Client: The target is a Halobacterial output domain-containing protein from Haloarculaceae, and the binder is a nanobody.
Target sequence: MPREPSDDDEQRGDPPGIVRAQIEPRSETADNEFLELVARLEGVDTTELPSLYREVNHTIENLFKTPPSSAAQMEVAFSYSGYRVTIDQRGNVKLVRVDDSGTA
Starting nanobody, numbered sequentially: QVQLQESGGGLVQPGGSLRLSCTASESLLSFDALGWYRQISGKERELVARIYTGSGGIDYSDSVKGRFTITRDNTKNTVYLQMNSLKRGDTAVYYCNAERYPGLVEIQIWGQGTQVTVSS

The two are predicted to dock like this:
């Protein structure tokens, strides 16, 4: 009786403290979708979060103004609301909780 | 629109050498850092080498120190990775990378990647 064939197919289990999500890569809606994602993670309303504009200006909006191409693909990374955040031009979001654990 | 064009990948035997090139569509000095990352199939991209355009400081991952050398030619807008003493564990897609650090934001720009295969 076969036991567990799916362990060979386990792609990439994220460590605890890493969240991956998808937002629509649209400049006009991405800030709100990102804020709602963080609000869900924090268990608060978006109005309780720090100002995204004050922290990172138009960074997310600008990322989605140019679609990815074979010539270049862009990502942005920044700190927000206790997370280290990475967002690519396809709308893939990675959030890593940064609990002041000493770094690197 | 910034473009990064890699070349120089290929098949090589263990112990062999390759030189990767990456030409940018604008001055290298418009970026804060330039470098190479690699992605082993099924894994996340990892830093290989980075050169900071202001200070000239260079970071290498521990796994490539002493074997790989990053250099640049600002007149040709080109960054190079000289890869010596190649090992089977160096097999990966190698990506050219350019970075800007406006304020506290990090912007990374990636090329398409070039395959390096080290095989006996």
């Amino acid at each position: 009786m076969p036991r567990e064939p799916s362990d060979d197919d386990e792609q990439r289990g994220d460590p605890p403290g890493i969240v991956r999500a998808q937002i629509e890569p649209r400049s006009e809606t991405a800030d709100n979708e990102f804020l709602e994602l963080v609000a869900r993670l924090e268990g608060v309303d978006t109005t309780e979060l720090p100002s995204l504009y004050r922290e990172v200006n138009h960074t997310i909006e600008n990322l989605f103004k140019t679609p990815p191409s074979s010539a270049a693909q862009m990502e942005v990374a920044f700190s927000y609301s206790g997370y280290r955040v990475t967002i690519d031009q396809r709308g893939n979001v990675k959030l890593v909780r940064v609990d002041d654990s000493g770094t690197a | 629109q910034v473009q990064l064009q890699e070349s120089g990948g290929g098949l090589v035997q263990p112990g062999g050498s390759l030189r990767l090139s990456c030409t940018a569509s604008e001055s290298l000095l418009s970026f804060d850092a330039l470098g190479w990352y690699r992605q082993i199939s099924g894994k996340e991209r990892e830093l290989v080498a980075r050169i900071y355009t202001g200070s000239g400081g260079i970071d290498y991952s521990d796994s490539v120190k002493g074997r790989f050398t990053i250099t640049r030619d600002n007149t040709k807008n080109t960054v190079y990775l000289q890869m010596n003493s190649l090992k089977r564990g160096d097999t990966a897609v190698y990506y050219c990378n350019a970075e800007r650090y406006p304020g506290l934001v990090e912007i990374q720009i990636w090329g398409q990647g070039t395959q390096v295969t080290v095989s006996s």
Structures and effects here are computed by a prediction model, not measured, and real binding may differ. Take V105Y with E106F, both in CDR3. Is this double change likely to strengthen binding?

Consultant: No, it probably weakens it, and by a lot, so the starting design remains the running best. There, the binder's V105 packs against V56 and T59 of the target, while E106 makes a backbone H-bond to A77, packs on it, and forms a salt bridge with R84. With Y105 and F106 the model can't settle on a placement, so no new contacts can be read. One plausible factor is that phenylalanine has no charge to offer R84, but the two changes aren't separated.

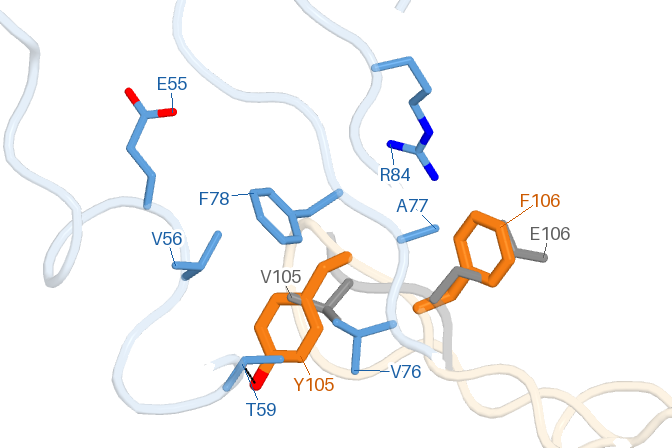
V105Y and E106F near target residues V56, T59, A77 and R84, with the old side chains gray, the new ones orange and the target blue. In every panel, a dashed line is a polar contact in that particular model; some don't hold up in repeat predictions, and the text doesn't count them.

Client: Now L104D and E106L, again in CDR3. If you have time, could you check for me whether the pair gives the target a stronger partner than the running best?

Consultant: Yes, a stronger partner by prediction, and both changes carry forward. L104 only grazes A77, F78 and R84, and D104 does the same. L106 keeps the backbone H-bond to A77 and the packing there, but loses the salt bridge with R84. Nearby, I107 and I109 now pack on the target's M74, while V105 no longer packs on T59. Perhaps the negative charge of D104 suits the neighborhood of positive R84. The contacts don't settle it, and the gain belongs to the pair.

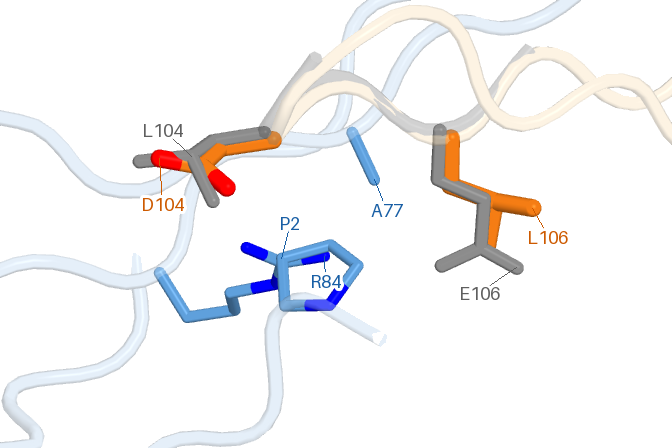
L104D and E106L near target residues A77 and R84.

Client: From that design, consider L106D, Q108N and I109Q together. Will the target be bound less tightly after these changes?

Consultant: Yes, much less tightly, according to the prediction, so none of them is kept. In the running best, L106 holds A77 through its backbone and side chain, Q108 makes a backbone H-bond to E75, and I109 packs on M74. The mutant has no dependable predicted placement, so what replaces those contacts is unknown. Polar glutamine may be a poor substitute for isoleucine beside M74, though any of the three changes could be responsible.

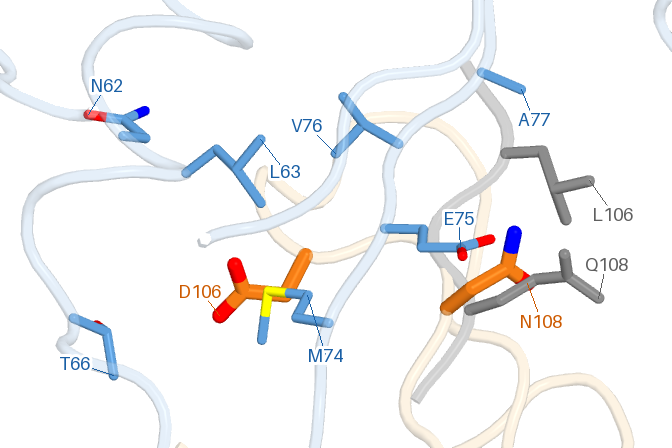
L106D and Q108N, laid onto the earlier design's pose, near target residues M74, E75 and A77.

Client: What about G103S with L106G? G103 has no steady contact with the target, and L106 is the residue on A77. Is this mutant likely to bind more strongly?

Consultant: No, it is predicted to be much weaker, and the running best stands. The model finds no reliable pose for S103 and G106, so the fate of the A77 contacts can't be traced. Glycine has no side chain to pack on A77 as leucine does, which may be part of the problem. The contribution of G103S remains unknown.

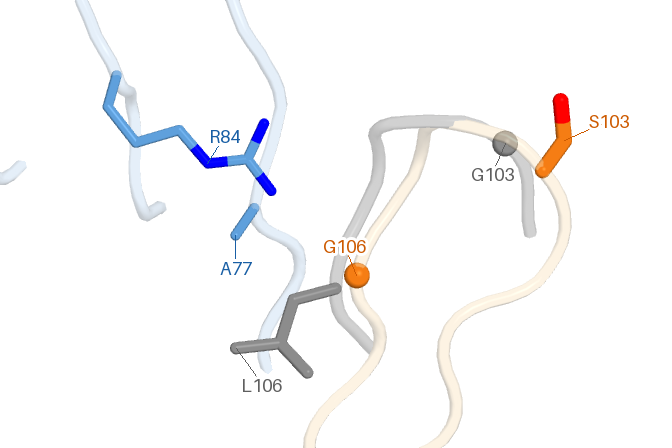
G103S and L106G near target residues A77 and R84.

Client: Next, L29S in CDR1, plus L106E and Q108H in CDR3. Would you check whether this mutant is a stronger partner for the target than the running best?

Consultant: Yes, a stronger one by prediction, and all three changes are carried forward. E106 retains the backbone H-bond to A77, gives up the packing on it, and regains the salt bridge with R84. H108 keeps the backbone H-bond to E75 that Q108 made. Residue 29 has no steady contact before or after. The binder's framework residue E44 also gains a salt bridge with K94, while I107 and I109 lose their packing on M74 and W110 loses its packing on E75. Opposite charges attract, so the E106–R84 pairing probably helps, but the three changes share the credit.

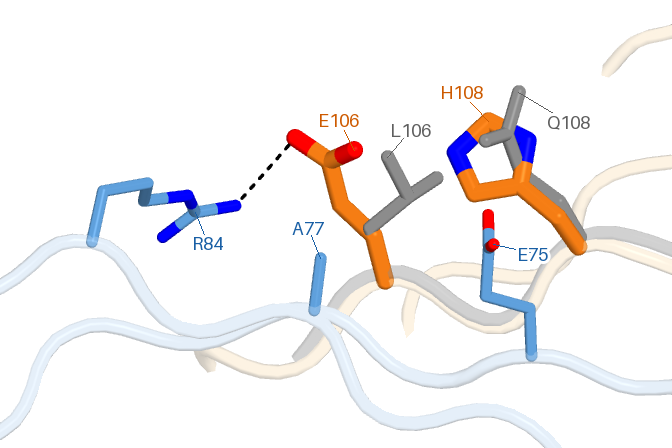
L106E and Q108H near target residues E75, A77 and R84.

Client: Back to V105, this time as V105H, combined with I107L. Will the target be held less tightly?

Consultant: Yes, far less tightly in the prediction, so V105 and I107 stay. V105 packs on V56 and T59, whereas I107 only brushes M74, E75 and V76. The mutant's pose is too uncertain to show what H105 or L107 would do. Histidine is more polar than valine, so it may suit the contact with V56 less well. I107L could also contribute.

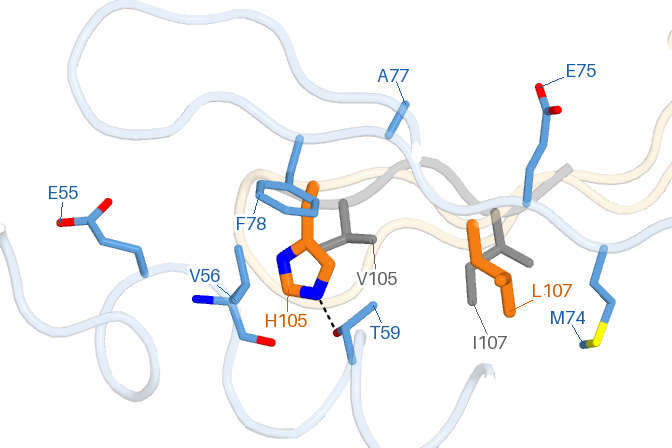
V105H and I107L near target residues V56, T59, M74 and E75.

Client: Try E106M and H108N. Both positions make backbone H-bonds to the target. Is the double change likely to strengthen binding?

Consultant: No, it probably weakens it greatly, and the running best is unchanged. Both backbone H-bonds survive, from M106 to A77 and from N108 to E75. N108 even packs on E75, and I109 packs on M74. But the salt bridge between residue 106 and R84 disappears, as do those from the binder's E44 to R20 and K94. Methionine is uncharged, so it can't replace glutamate's pairing with R84. That loss likely matters, though H108N may matter too.

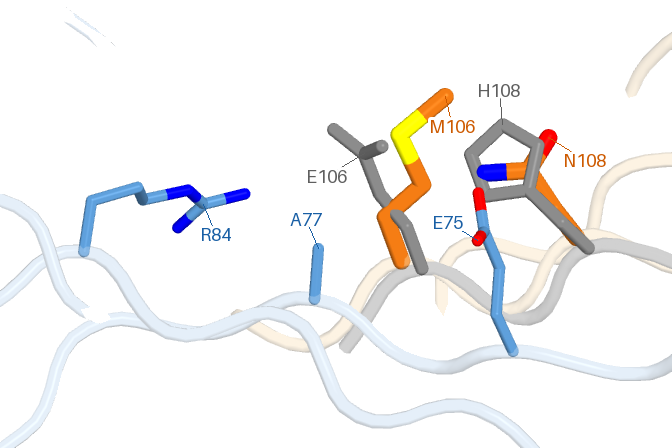
E106M and H108N near target residues E75, A77 and R84.

Client: And E106F with H108Q? Could you see whether that makes a stronger partner than the running best?

Consultant: No, a much weaker one is expected, so E106 and H108 remain. F106 keeps the backbone H-bond to A77 and adds packing on it, and Q108 keeps its backbone H-bond to E75. There is extra packing elsewhere: Q1 on A72, and I107 and I109 on M74. Against that, the salt bridges from residue 106 to R84 and from E44 to K94 are gone. Again, an uncharged side chain facing R84 is a reasonable explanation, and the added packing doesn't make up for it in the prediction.

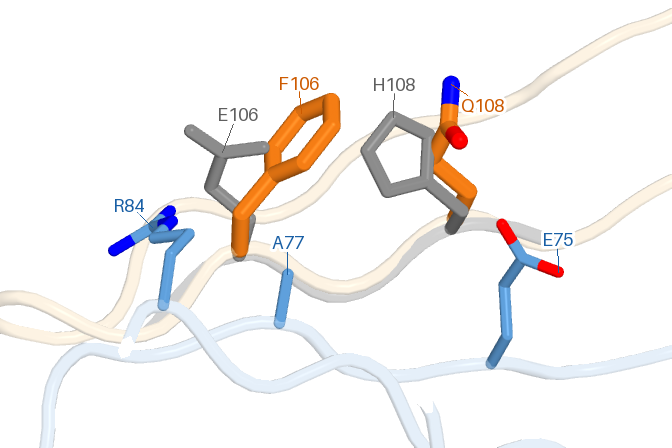
E106F and H108Q near target residues E75, A77 and R84.

Client: Suppose three marginal residues change at once: D104F, I107M and I109P. Does the target end up bound less tightly?

Consultant: Yes, much less tightly by prediction, and none of the three is adopted. D104 lightly touches A77 and F78, I107 does so with M74, E75 and V76, and I109 with A72, Q73 and M74. The model offers no trustworthy pose for the mutant. Proline's rigid ring may disturb the loop at 109, but the trial can't separate that from the other changes.

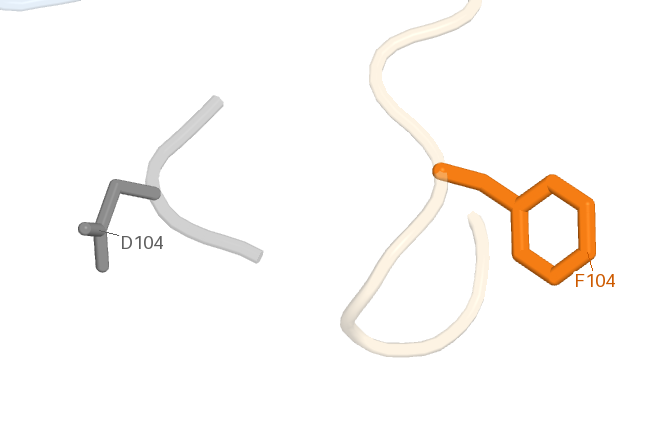
D104F, laid onto the earlier design's pose, with no target residue close enough to be drawn.

Client: Could larger aromatic side chains fill the space better? Is I107F with H108F likely to improve binding?

Consultant: No, the mutant is predicted to bind much more weakly, and the running best stays. Yet contacts are added: F107 packs on V76, F108 packs on E75 and A77 while keeping its backbone H-bond to E75, and W110 packs on E75. The listed loss is V105's packing on V56. Two bulky rings may spoil the fit of the loop, but the contacts alone don't explain so large a drop.

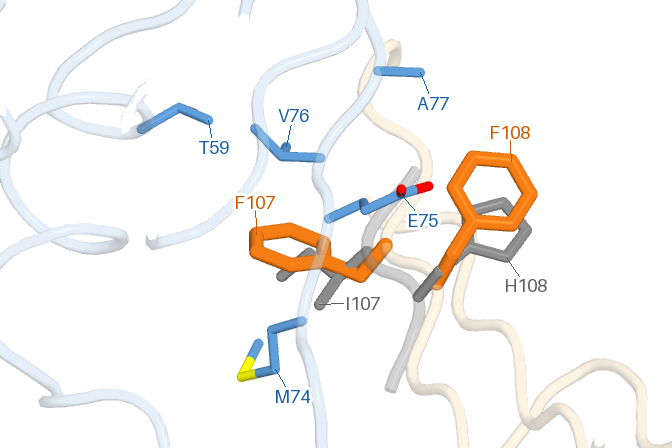
I107F and H108F near target residues M74, E75, V76 and A77.

Client: V105L and E106L keep both positions hydrophobic or make them so. If you can, check whether this gives a stronger partner than the running best.

Consultant: No, a far weaker one is predicted, so neither leucine is carried forward. V105 packs on V56 and T59, and E106 pairs with R84 besides its backbone H-bond to A77. No firm pose emerges for the mutant. Leucine at 106 lacks the charge to pair with R84, a likely cost here. L106 did belong to an earlier improvement, but in a different sequence and alongside L104D.

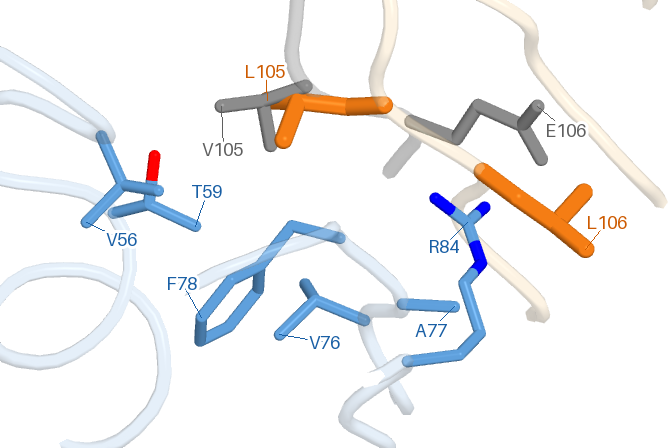
V105L and E106L near target residues V56, T59, A77 and R84.

Client: Now E106L with I107P. Will the target be bound less tightly after this pair?

Consultant: Yes, considerably less tightly, the model suggests, and the running best holds. E106 has its backbone H-bond to A77 and salt bridge with R84, and I107 is only a light neighbor of M74, E75 and V76. The replacement contacts can't be read because the pose is unreliable. Proline stiffens a chain, which may suit this loop poorly, but E106L also removes a charge.

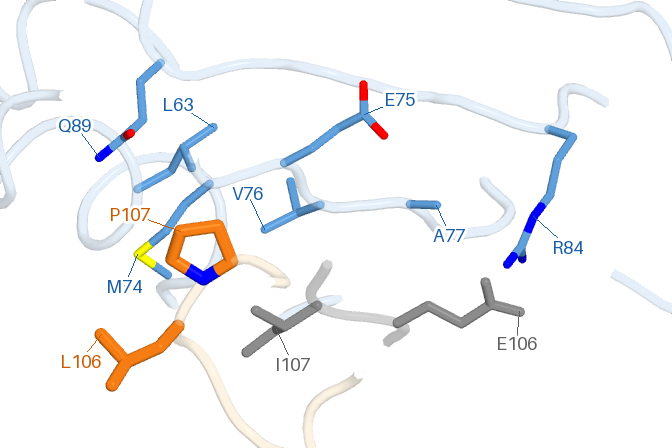
E106L and I107P, laid onto the earlier design's pose, near target residues M74, E75, A77 and R84.

Client: Consider I107K and H108Y, which put a positive charge and an aromatic ring side by side. Is this likely to strengthen binding?

Consultant: No, it probably weakens it severely, so I107 and H108 are retained. I107 lightly touches M74, E75 and V76, and H108 makes a backbone H-bond to E75. With K107 and Y108, the model doesn't commit to a pose. Lysine's charge may be unwelcome beside M74 and V76, though H108Y could be equally at fault.

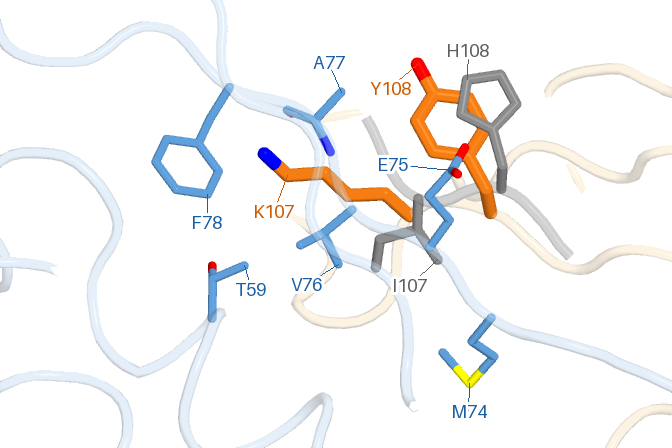
I107K and H108Y, laid onto the earlier design's pose, near target residues M74, E75 and V76.

Client: What of E99L and P102S, two CDR3 positions without steady target contact? Is the mutant a stronger partner than the running best?

Consultant: Yes, a stronger partner by prediction, and both changes carry forward. Neither L99 nor S102 gains a steady contact. The one listed difference is that E106 now also packs on A77, alongside its backbone H-bond there and its salt bridge with R84. The effect may be indirect, through the loop itself, but the contacts can't confirm that or divide the credit.

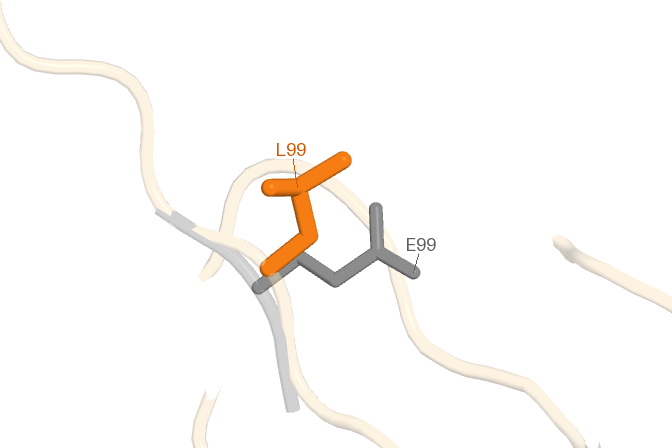
E99L, with no target residue close enough to be drawn.

Client: Staying in that stretch, take Y101D with S102P, which puts proline back at 102. Will the target be bound less tightly?

Consultant: Yes, less tightly in the prediction, so Y101 and S102 stay. Neither position has a steady target contact before or after, and no other contact change is listed. The contacts therefore give no reason. The result sits comfortably with serine at 102, but Y101D may be the cause instead.

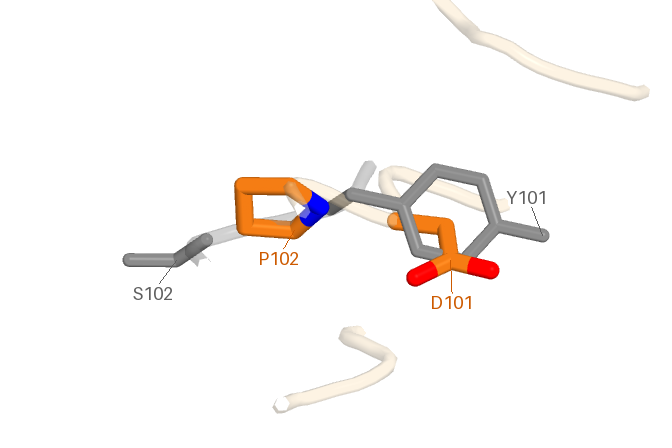
Y101D and S102P, with no target residue close enough to be drawn.

Client: And E106I with H108M? Is that pair likely to strengthen binding?

Consultant: No, it probably weakens it, and the running best is kept. I106 retains the backbone H-bond to A77 but loses the packing there and the salt bridge with R84. M108 keeps the backbone H-bond to E75 and packs on that residue, while Q112 gains packing on S70. Isoleucine has no charge for R84, which probably outweighs the new packing, though H108M isn't tested separately.

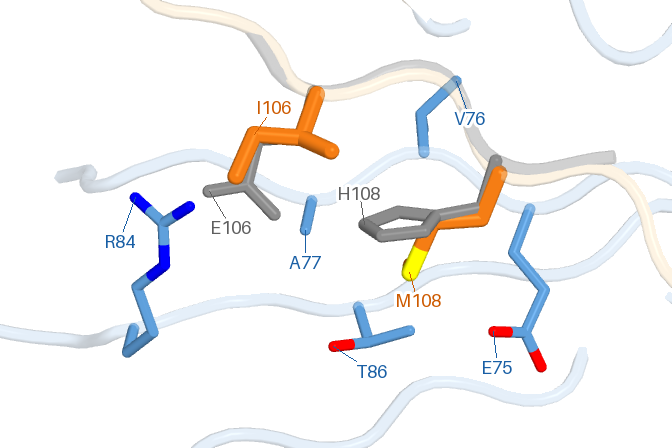
E106I and H108M near target residues E75, A77 and R84.

Client: Which design is the overall best, then?

Consultant: The one carrying L29S, E99L, P102S, L104D and Q108H, with E106 as at the start. It is predicted to bind far better than the starting design.
Best nanobody: QVQLQESGGGLVQPGGSLRLSCTASESLSSFDALGWYRQISGKERELVARIYTGSGGIDYSDSVKGRFTITRDNTKNTVYLQMNSLKRGDTAVYYCNALRYSGDVEIHIWGQGTQVTVSS

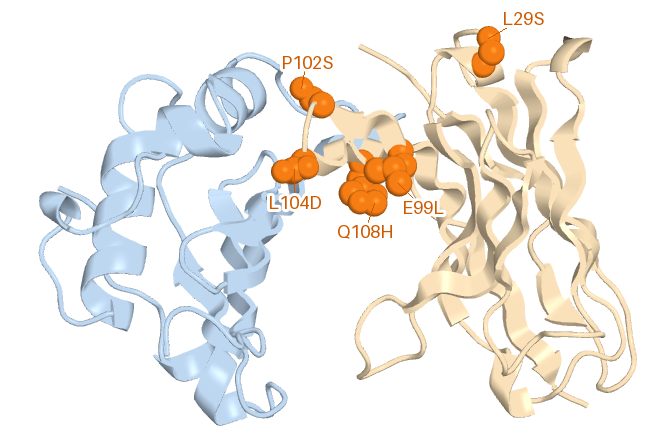
The whole final complex, with the target pale blue, the nanobody pale orange and the side chains that differ from the start as orange spheres.

Client: So what does this target want from a binder?

Consultant: The predictions favor a CDR3 that reaches A77 and E75 through its backbone and places suitable side chains around them. At 106, glutamate fits best in the current design, pairing with R84 and packing on A77. Uncharged replacements there all fare worse in this context, always alongside another change. Leucine did feature in one earlier gain, so the preference depends on the surrounding sequence.

At 105, keep compact, hydrophobic valine against V56 and T59; mutants with tyrosine, histidine or leucine all do poorly. At 108, histidine is favored over the alternatives tried, although its listed contact comes from the backbone. Keep isoleucine at 107 and 109, and avoid proline there. Aspartate at 104 and serine at 102 belong to improved designs, but neither is proven alone.

In the framework, preserve E44 for its salt bridges with R20 and K94, and W110 for its H-bonds to Q73 and E75 and its packing on E75. Above all, don't trade charge pairing for extra packing on the assumption that more contact means stronger binding: several mutants gain packing and are still predicted to be weaker.